# Redesigning a nanobody against an Actinidia pectinesterase inhibitor

The target is a pectinesterase inhibitor domain-containing protein from Actinidia: MTIRATSEHTKLAISMASKITTNSETASQLASIVGDCKDSYIDALDNLKEMMNALPSRDVGIMNSMLSAAIMDFSDCDDEFSGLNSPLLEFDAKLTKMTSNGLALIKLWSFIVVEVHIGC

The starting nanobody, numbered sequentially along its chain: QVQLVESGGGLVQAEGSLRLSCLVSGDTSSAILLGWYRQAPGKQREFVARIDNKGGTKYADSVRGRFTISKDNSKKTLYLQMGSLQPEDTAVYYCRLLGIGDYWGQGTQVTVSS

The predicted pose of the binder on its target:
Amino acid sequence: MTIRATSEHTKLAISMASKITTNSETASQLASIVGDCKDSYIDALDNLKEMMNALPSRDVGIMNSMLSAAIMDFSDCDDEFSGLNSPLLEFDAKLTKMTSNGLALIKLWSFIVVEVHIGC
Amino acid sequence: QVQLVESGGGLVQAEGSLRLSCLVSGDTSSAILLGWYRQAPGKQREFVARIDNKGGTKYADSVRGRFTISKDNSKKTLYLQMGSLQPEDTAVYYCRLLGIGDYWGQGTQVTVSS
Repeated sequence: MTIRATSEHTKLAISMASKITTNSETASQLASIVGDCKDSYIDALDNLKEMMNALPSRDVGIMNSMLSAAIMDFSDCDDEFSGLNSPLLEFDAKLTKMTSNGLALIKLWSFIVVEVHIGC
Repeated sequence: QVQLVESGGGLVQAEGSLRLSCLVSGDTSSAILLGWYRQAPGKQREFVARIDNKGGTKYADSVRGRFTISKDNSKKTLYLQMGSLQPEDTAVYYCRLLGIGDYWGQGTQVTVSS
């Protein structure tokens, strides 16, 4: 699962959120919460783009910071629905897992690079 | 592997106070968020409060002003100070750590009597 795939799936979540908020039948409370989620997804997309921009320089600090911020953005959406049925639940769960997998790969990559350098 | 163990739950009178603790053990180097959630019988689990690794906090509207989340990194312990408790706060309270993994404690029962 690549960060590019995570960005594409975030765009799908933004599109779904937009559809819900622009539907005239959507209750105002639900539309408000979904609107906040849309803003969080847009912020997450920006964080994922900045993470990918850090790939050529292999700046692990920036990459970790940007993926951590994206996880916080997806969690913000989940927590806004506290006790309610979320129409974005499956999006949030998948995006969080994809981003967490990205963090795990960066940590593993950093560990492998350190081990090879020390072992030389 | 991360393990979370909640404690401090119990029976308390309405308007009373209680402090929950969550002892975090294992590799916490990848933690991003620590939080408290609660679940009353027959209801969905709901967010209560969370704290990020920079000390930023967020609260559910239903507990804002009454509950305070904090952590002590040297003791690896997350706290929830609950004040002005009401019967509606009765639930099992769960500690959560979100990061590379998503970890939950076993829960501690809080019962608020009228």

All structures and binding effects here are computed predictions, not measurements.

## 1. Leu33Ile

How would you describe the impact of Leu33Ile on predicted binding? Negligible, most likely. In the binder's CDR1, leucine and isoleucine both rest against the target's Met72, so either hydrophobic shape seems adequate. Elsewhere, a backbone hydrogen bond to the target's Ser100 passes from the binder's Ile100 to Gly101. The starting design remains the running best.

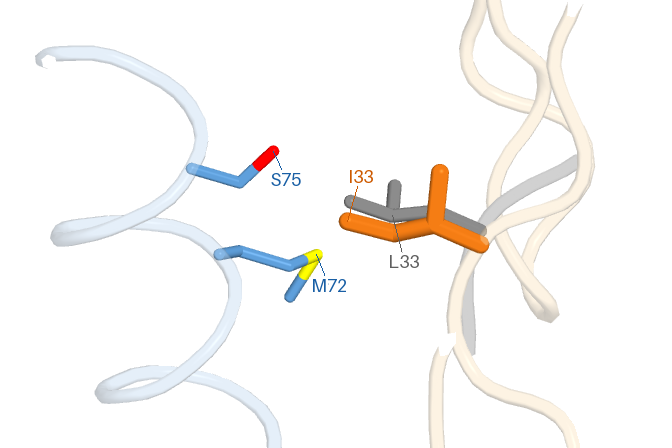
Leu33Ile beside Met72 and Ser75, with the old side chain in gray, the new one in orange and target residues in blue. Each close-up shows one of several predicted models, with close polar atoms joined by dashes; the discussion ignores those that don't recur across predictions.

## 2. Lys58His

How does binding shift, if at all, with Lys58His? The prediction shifts downward. Lys58, in CDR2, forms salt bridges with the target's Asp76 and Glu80, while the shorter, mostly uncharged histidine only grazes Glu80. The binder's Arg50 also loses its hydrogen bond to the target's Ser75. Weaker polar pairing probably explains the drop in this design, and lysine stays.

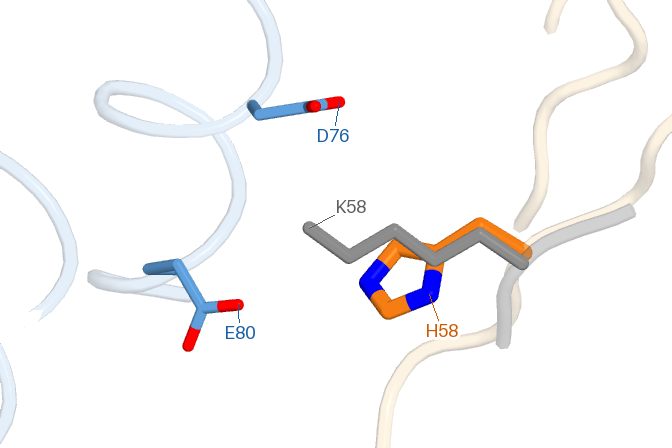
Lys58His with the target's Asp76 and Glu80.

## 3. Lys58Arg

Relative to the running best, would Lys58Arg be expected to raise or lower binding? Neither; it would likely leave binding about the same. Arginine is long and positive like lysine, and it preserves the salt bridges to the target's Asp76 and Glu80. It also lies against Asp76, with no evident benefit, so the change is not kept.

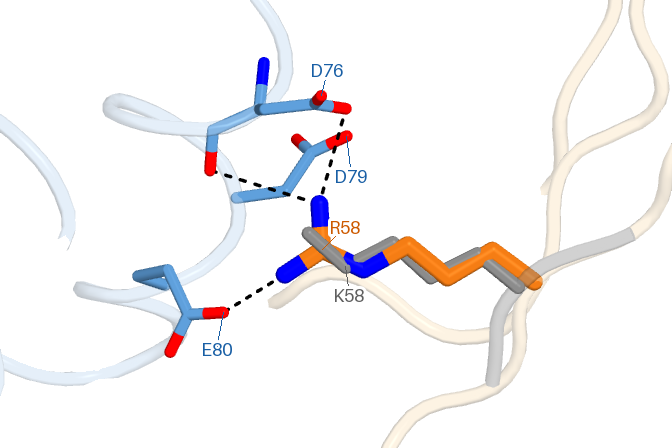
Lys58Arg with the target's Asp76, Asp79 and Glu80.

## 4. Ile32Pro and Ile100Leu

What happens to affinity when Ile32Pro and Ile100Leu are introduced together? Predicted affinity falls sharply. In the running best, CDR1's Ile32 sits against the target's Ser68, Ile71 and Met72. CDR3's Ile100 covers the target's Leu103, Ala104 and Lys107, and its backbone hydrogen-bonds to Ser100.

The new design cannot be placed reliably on the target, so there are no new contacts to compare. Proline may distort CDR1, but its effect cannot be separated from the leucine's. Neither is kept.

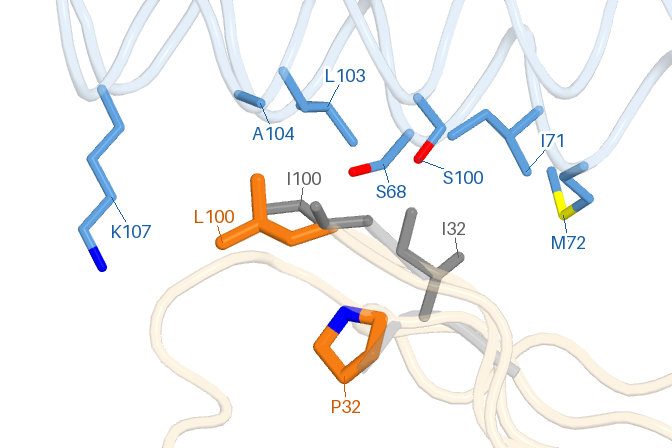
Ile32Pro and Ile100Leu with the target's Ser68, Ile71, Met72, Ser100, Leu103, Ala104 and Lys107.

## 5. Ser30Trp and Arg50Lys

How do Ser30Trp and Arg50Lys change affinity for the target? They are predicted to raise it. Ser30, in CDR1, only brushes the target's Lys107, whereas tryptophan spreads across Asn64, Leu103 and Lys107. In CDR2, Lys50 retains arginine's hydrogen bond to the target's Ser75 and its salt bridges with Asp76 and Asp79.

The binder's Ile32 also reaches the target's Leu103, while Lys58 lets go of Glu80. Burying more surface under the large ring is a plausible source of the gain, though neither change is tested alone. Both enter the new running best.

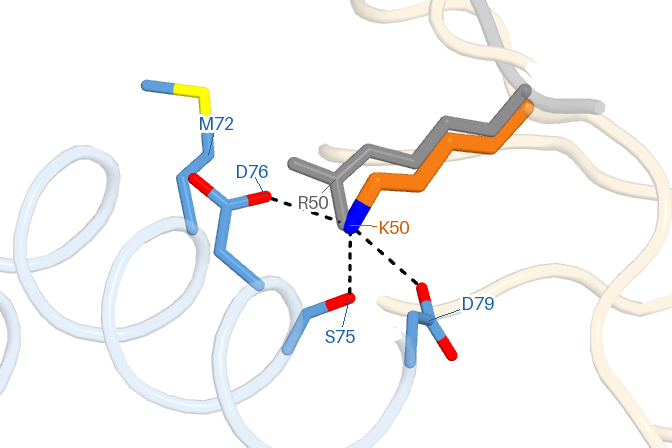
Arg50Lys with the target's Met72, Ser75, Asp76 and Asp79.

## 6. Ile32Tyr and Gly99Glu

Should Ile32Tyr and Gly99Glu go into the next round? No; they are predicted to undermine binding. Ile32 nestles against the target's Ser68, Ile71 and Leu103, but tyrosine finds no stable contact, and the binder's Trp30 comes away from Asn64, Leu103 and Lys107. In CDR3, Glu99 keeps glycine's backbone hydrogen bond to the target's Ser100. The pattern suggests that tyrosine is too bulky and displaces CDR1, although glutamate may contribute.

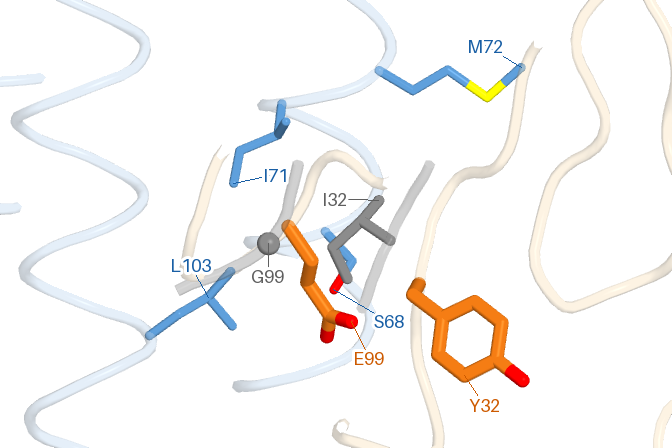
Ile32Tyr and Gly99Glu, shown with the target's Ser68, Ile71, Met72 and Leu103.

## 7. Leu33Phe and Ile100Thr

How would you describe the impact of Leu33Phe with Ile100Thr? Positive, according to the prediction. Phenylalanine keeps leucine's contact with the target's Met72 and extends to Ser75. Threonine, branched like isoleucine but smaller and more polar, preserves the backbone bond to the target's Ser100 and the contacts with Leu103, Ala104 and Lys107.

The binder's Trp30 now reaches the target's Val60 as well. Fuller coverage of the helical surface may explain the gain, which belongs to the pair. This design becomes the running best.

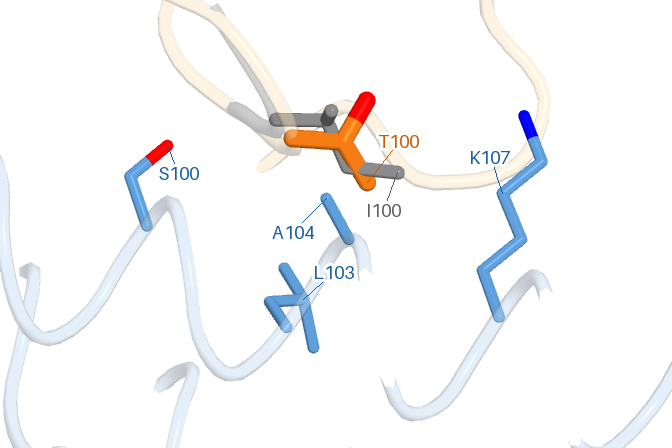
Ile100Thr with the target's Ser100, Leu103, Ala104 and Lys107.

## 8. Gly101Phe

Which way does binding move with Gly101Phe? Downward, in the model. Gly101, in CDR3, sits at the edge of contact with the target's Ser100, and phenylalanine finds no lasting partner. The binder's Lys50 gains the target's Met72, but Trp30 loses Val60 and Thr100 loses Lys107. The loop may need glycine's small size or flexibility, and glycine stays.

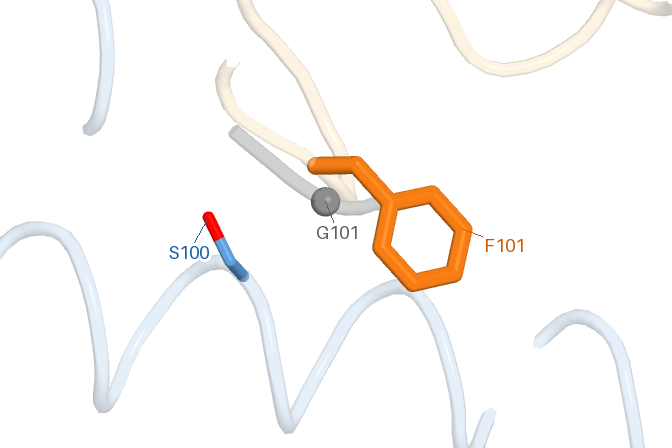
Gly101Phe near the target's Ser100.

## 9. Asp27Pro and Leu98Tyr

Would Asp27Pro with Leu98Tyr be expected to raise or lower binding? Lower it, most likely, and by a lot. Asp27, in CDR1, forms a salt bridge with the target's Lys107, which uncharged proline cannot replace. In CDR3, Tyr98 meets the target's Ile71 and Thr96 just as leucine does.

The binder's Lys50 and Asp52 gain contact with the target's Met72, but Trp30 loses Ile106, and hydrogen bonds vanish from Gln44 to Asn85 and from Thr100 to Ser100. Both the missing charge and the larger ring could unsettle the fit. Neither change is kept.

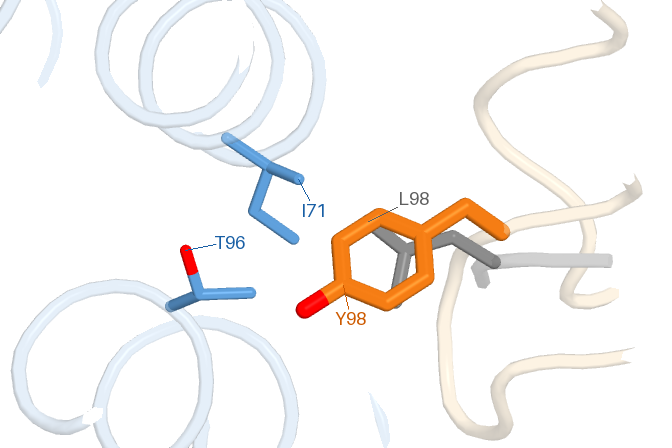
Leu98Tyr with the target's Ile71 and Thr96.

## 10. Asp27Tyr and Thr100Trp

What happens to affinity when Asp27Tyr and Thr100Trp enter the binder? Computed affinity falls steeply. Tyrosine gives up the salt bridge to the target's Lys107 and settles on nothing else. Trp100 touches the target's Ala104, Lys107 and Phe111, but lacks threonine's Leu103 contact and backbone bond to Ser100. The binder's Trp30 also loses Val60 and Ile106. Reaching new surface apparently cannot repay these losses, and the running best stands.

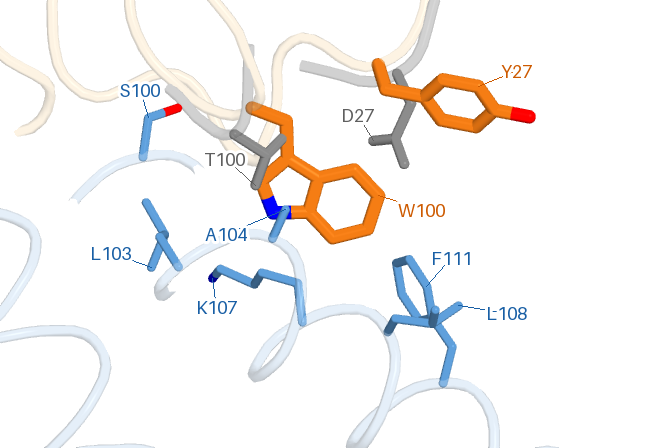
Thr100Trp and Asp27Tyr with the target's Ser100, Leu103, Ala104, Lys107, Leu108 and Phe111.

## 11. Trp30Ser and Lys50Tyr

How do Trp30Ser and Lys50Tyr change affinity? They are predicted to lower it greatly. In the running best, Trp30 spans the target's Val60, Asn64, Leu103, Ile106 and Lys107, while Lys50 bonds with Ser75, Asp76 and Asp79. The new design yields no trustworthy binding arrangement.

The starting design manages with Ser30, which casts suspicion on putting an uncharged ring at position 50, opposite the target's aspartates. That remains an inference, and both changes are dropped.

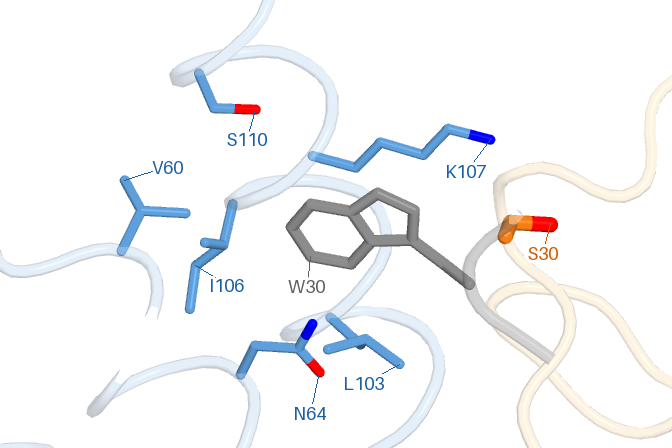
Trp30Ser, laid onto the earlier design's pose, with the target's Val60, Asn64, Leu103, Ile106, Lys107 and Ser110.

## 12. Phe33Arg

Should Phe33Arg be carried forward? No; it is predicted to weaken binding severely. Arginine still touches the target's Met72 and trades phenylalanine's Ser75 contact for a salt bridge with Asp76. The binder's Lys58 even regains Glu80, but Trp30 loses Val60 and Ile106, and Gln44 loses its hydrogen bond to Asn85.

Leucine, isoleucine and phenylalanine all work at position 33, so it seems to need a hydrophobic side chain. New salt bridges need not pay for placing a charge against methionine.

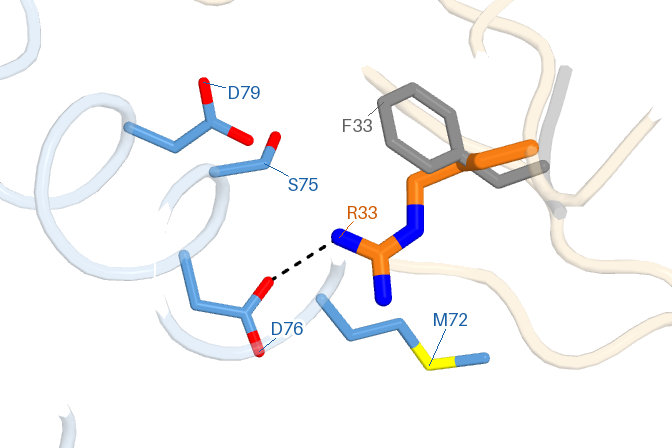
Phe33Arg with the target's Met72, Ser75, Asp76 and Asp79.

## 13. Lys58Tyr

How would you describe the impact of Lys58Tyr? Strongly negative, the prediction says. Lysine lies along the target's Asp76 and forms a salt bridge with it. Tyrosine contacts Met72 instead, and the binder's Trp30 slips off Val60. The lost charge may matter, as may fitting a long, rigid ring here, but the contacts alone do not explain so large a drop. Lysine stays.

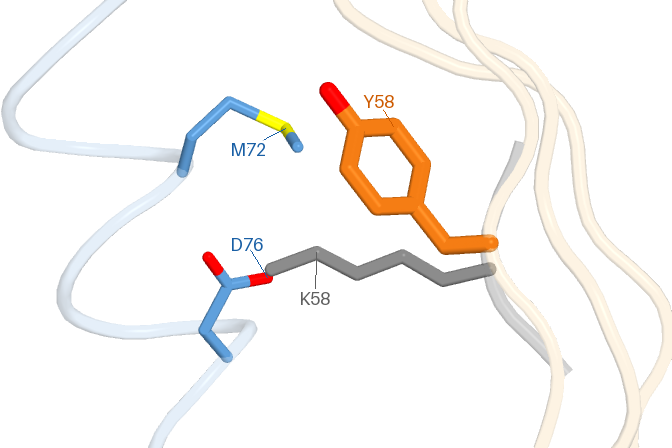
Lys58Tyr with the target's Met72 and Asp76.

## 14. Thr100Val and Gly101Glu

How does binding shift with Thr100Val and Gly101Glu? It is predicted to shift downward. Valine keeps threonine's contacts with the target's Leu103 and Ala104, but loses Lys107 and the backbone bond to Ser100. Glu101 has no consistent partner, where glycine skims Ser100.

In CDR1, the binder's Asp27 loses its salt bridge to Lys107, and Trp30 loses Val60 and Asn64. Replacing Gly101 is also unfavorable in design 8, so it may be responsible here, though valine cannot be cleared. Neither is kept.

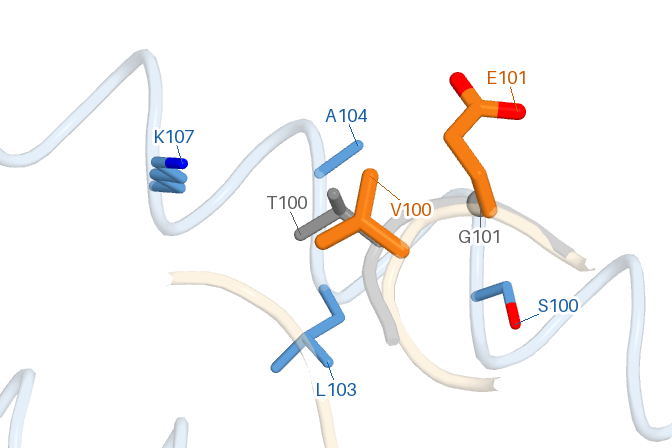
Thr100Val and Gly101Glu with the target's Ser100, Leu103, Ala104 and Lys107.

## 15. Lys58Arg and Leu98Pro

Would Lys58Arg with Leu98Pro be expected to raise or lower binding? Lower it substantially, most likely. Arginine keeps the salt bridge to the target's Asp76 and adds contact with Met72, but proline abandons leucine's hold on Ile71 and Thr96. The binder's Lys50 and Asp52 gain Met72, while Ile32 loses it, Trp30 loses Val60 and Gln44 loses Asn85.

Since Lys58Arg is neutral in an earlier background, the likelier cause is proline, which shortens the side chain and constrains the CDR3 backbone. The running best stands.

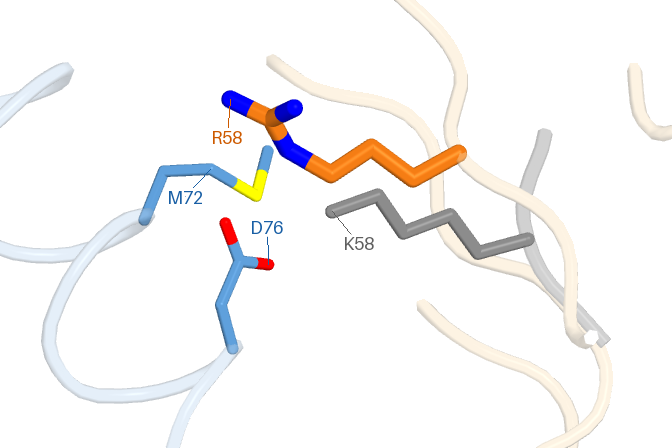
Lys58Arg with the target's Met72 and Asp76.

## 16. Ile32Val

What happens to affinity when Ile32Val is introduced? Predicted affinity rises. Valine, one carbon smaller, keeps the contacts with the target's Ser68, Ile71 and Met72 while giving up Leu103. The binder's Lys50 and Asp52 now touch Met72, although that also happens in poorer designs and cannot by itself explain the gain. A compact branched side chain may simply let CDR1 seat more comfortably. This is the new running best.

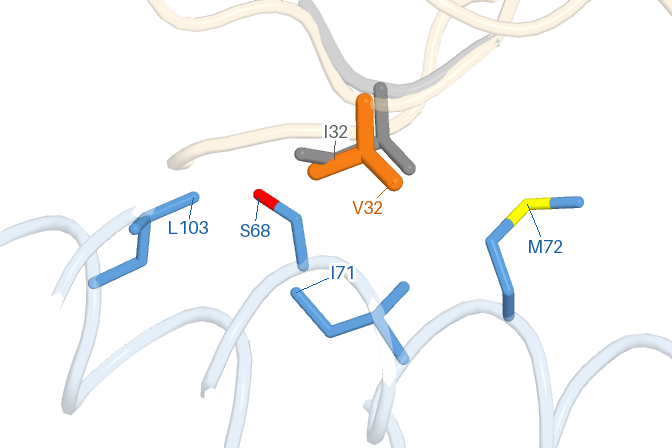
Ile32Val with the target's Ser68, Ile71, Met72 and Leu103.

## 17. Lys58His

How does Lys58His change affinity in the current running best? It probably leaves the predicted affinity unchanged. Histidine exchanges the salt bridge with the target's Asp76 for contact with Met72. The same change is unfavorable in design 2, where lysine also pairs with Glu80 and histidine does not reach Met72, so the value of this charge seems to depend on its surroundings. With no gain, lysine stays.

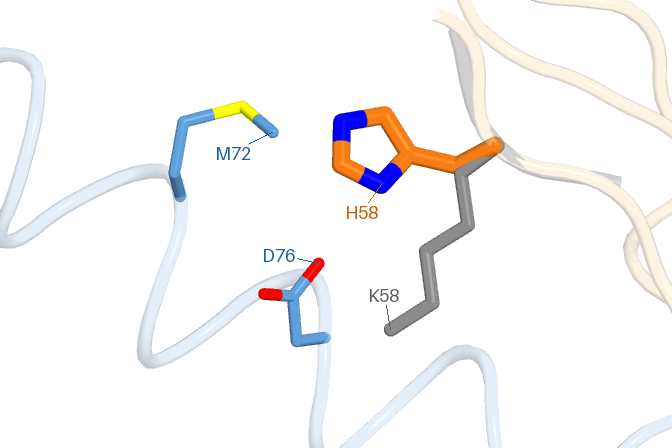
Lys58His with the target's Met72 and Asp76.

## 18. Ser29His and Leu98Thr

Should Ser29His and Leu98Thr be adopted? No; they are expected to reduce binding. Ser29, in CDR1, only just meets the target's Lys107, and histidine makes no dependable contact. Threonine merely grazes the target's Ile71 and Ser100, where leucine sits firmly against Ile71 and Thr96. The binder's Trp30 also loses Val60, and Thr100 loses its backbone bond to Ser100. A short, polar residue probably underfills the space at position 98, though histidine may share the blame.

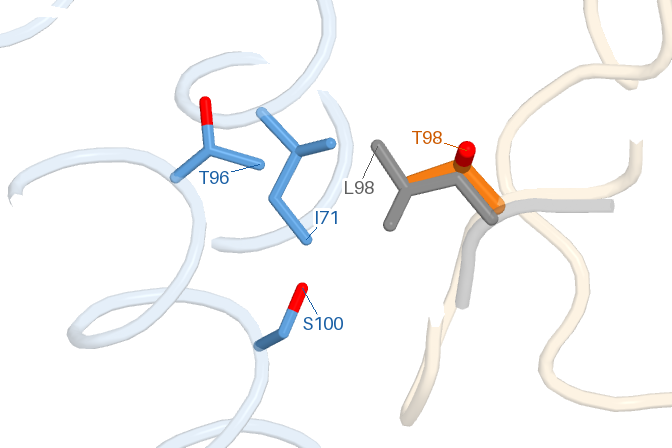
Leu98Thr with the target's Ile71, Thr96 and Ser100.

## What this target wants

The best design overall is design 16, which carries Ser30Trp, Ile32Val, Leu33Phe, Arg50Lys and Ile100Thr. It is predicted to bind far better than the start, with a confidently modelled interface.

Its sequence is: QVQLVESGGGLVQAEGSLRLSCLVSGDTSWAVFLGWYRQAPGKQREFVAKIDNKGGTKYADSVRGRFTISKDNSKKTLYLQMGSLQPEDTAVYYCRLLGTGDYWGQGTQVTVSS

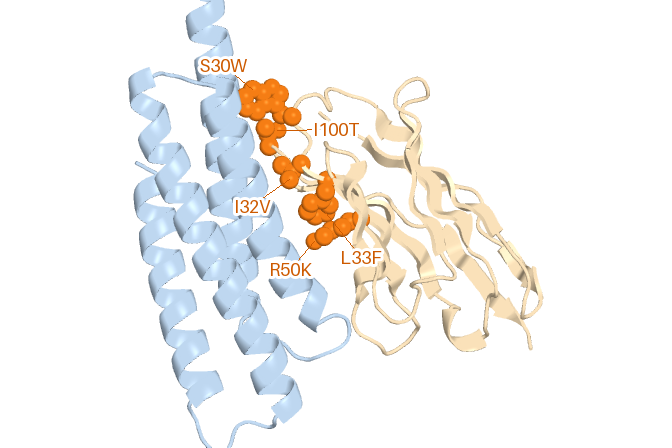
The final complex, with the target in pale blue, the binder in pale orange and side chains that differ from the start as orange spheres.

The predictions favor a hydrophobic CDR1 shaped to the target's helices. That means a broad tryptophan at binder position 30 over the patch around Val60, Leu103 and Ile106, a compact valine at 32 against Ile71 and Met72, and phenylalanine at 33 over Met72 and Ser75. In CDR3, they favor leucine at 98 against Ile71 and Thr96, a modest side chain such as threonine at 100, and glycines at 99 and 101, with the backbone hydrogen-bonding to the target's Ser100.

Complementary charges flank this core. The favored designs keep the binder's Asp27 opposite Lys107 and a positive residue at 50 facing Asp76 and Asp79. Lysine or arginine suits position 58, where histidine is tolerated only in some settings. The framework also contributes, though it is never varied: Tyr37 and Phe47 meet the target's Asp79, while Gln44, Glu46 and Phe47 engage the loop holding Ser82 and Asn85.

The predictions argue most directly against arginine at binder position 33, tyrosine at 58 and phenylalanine at 101. On the less certain evidence of paired changes, they also discourage prolines in the contact loops, large rings at 32, 98 or 100, and removing the charge at 27 or 50.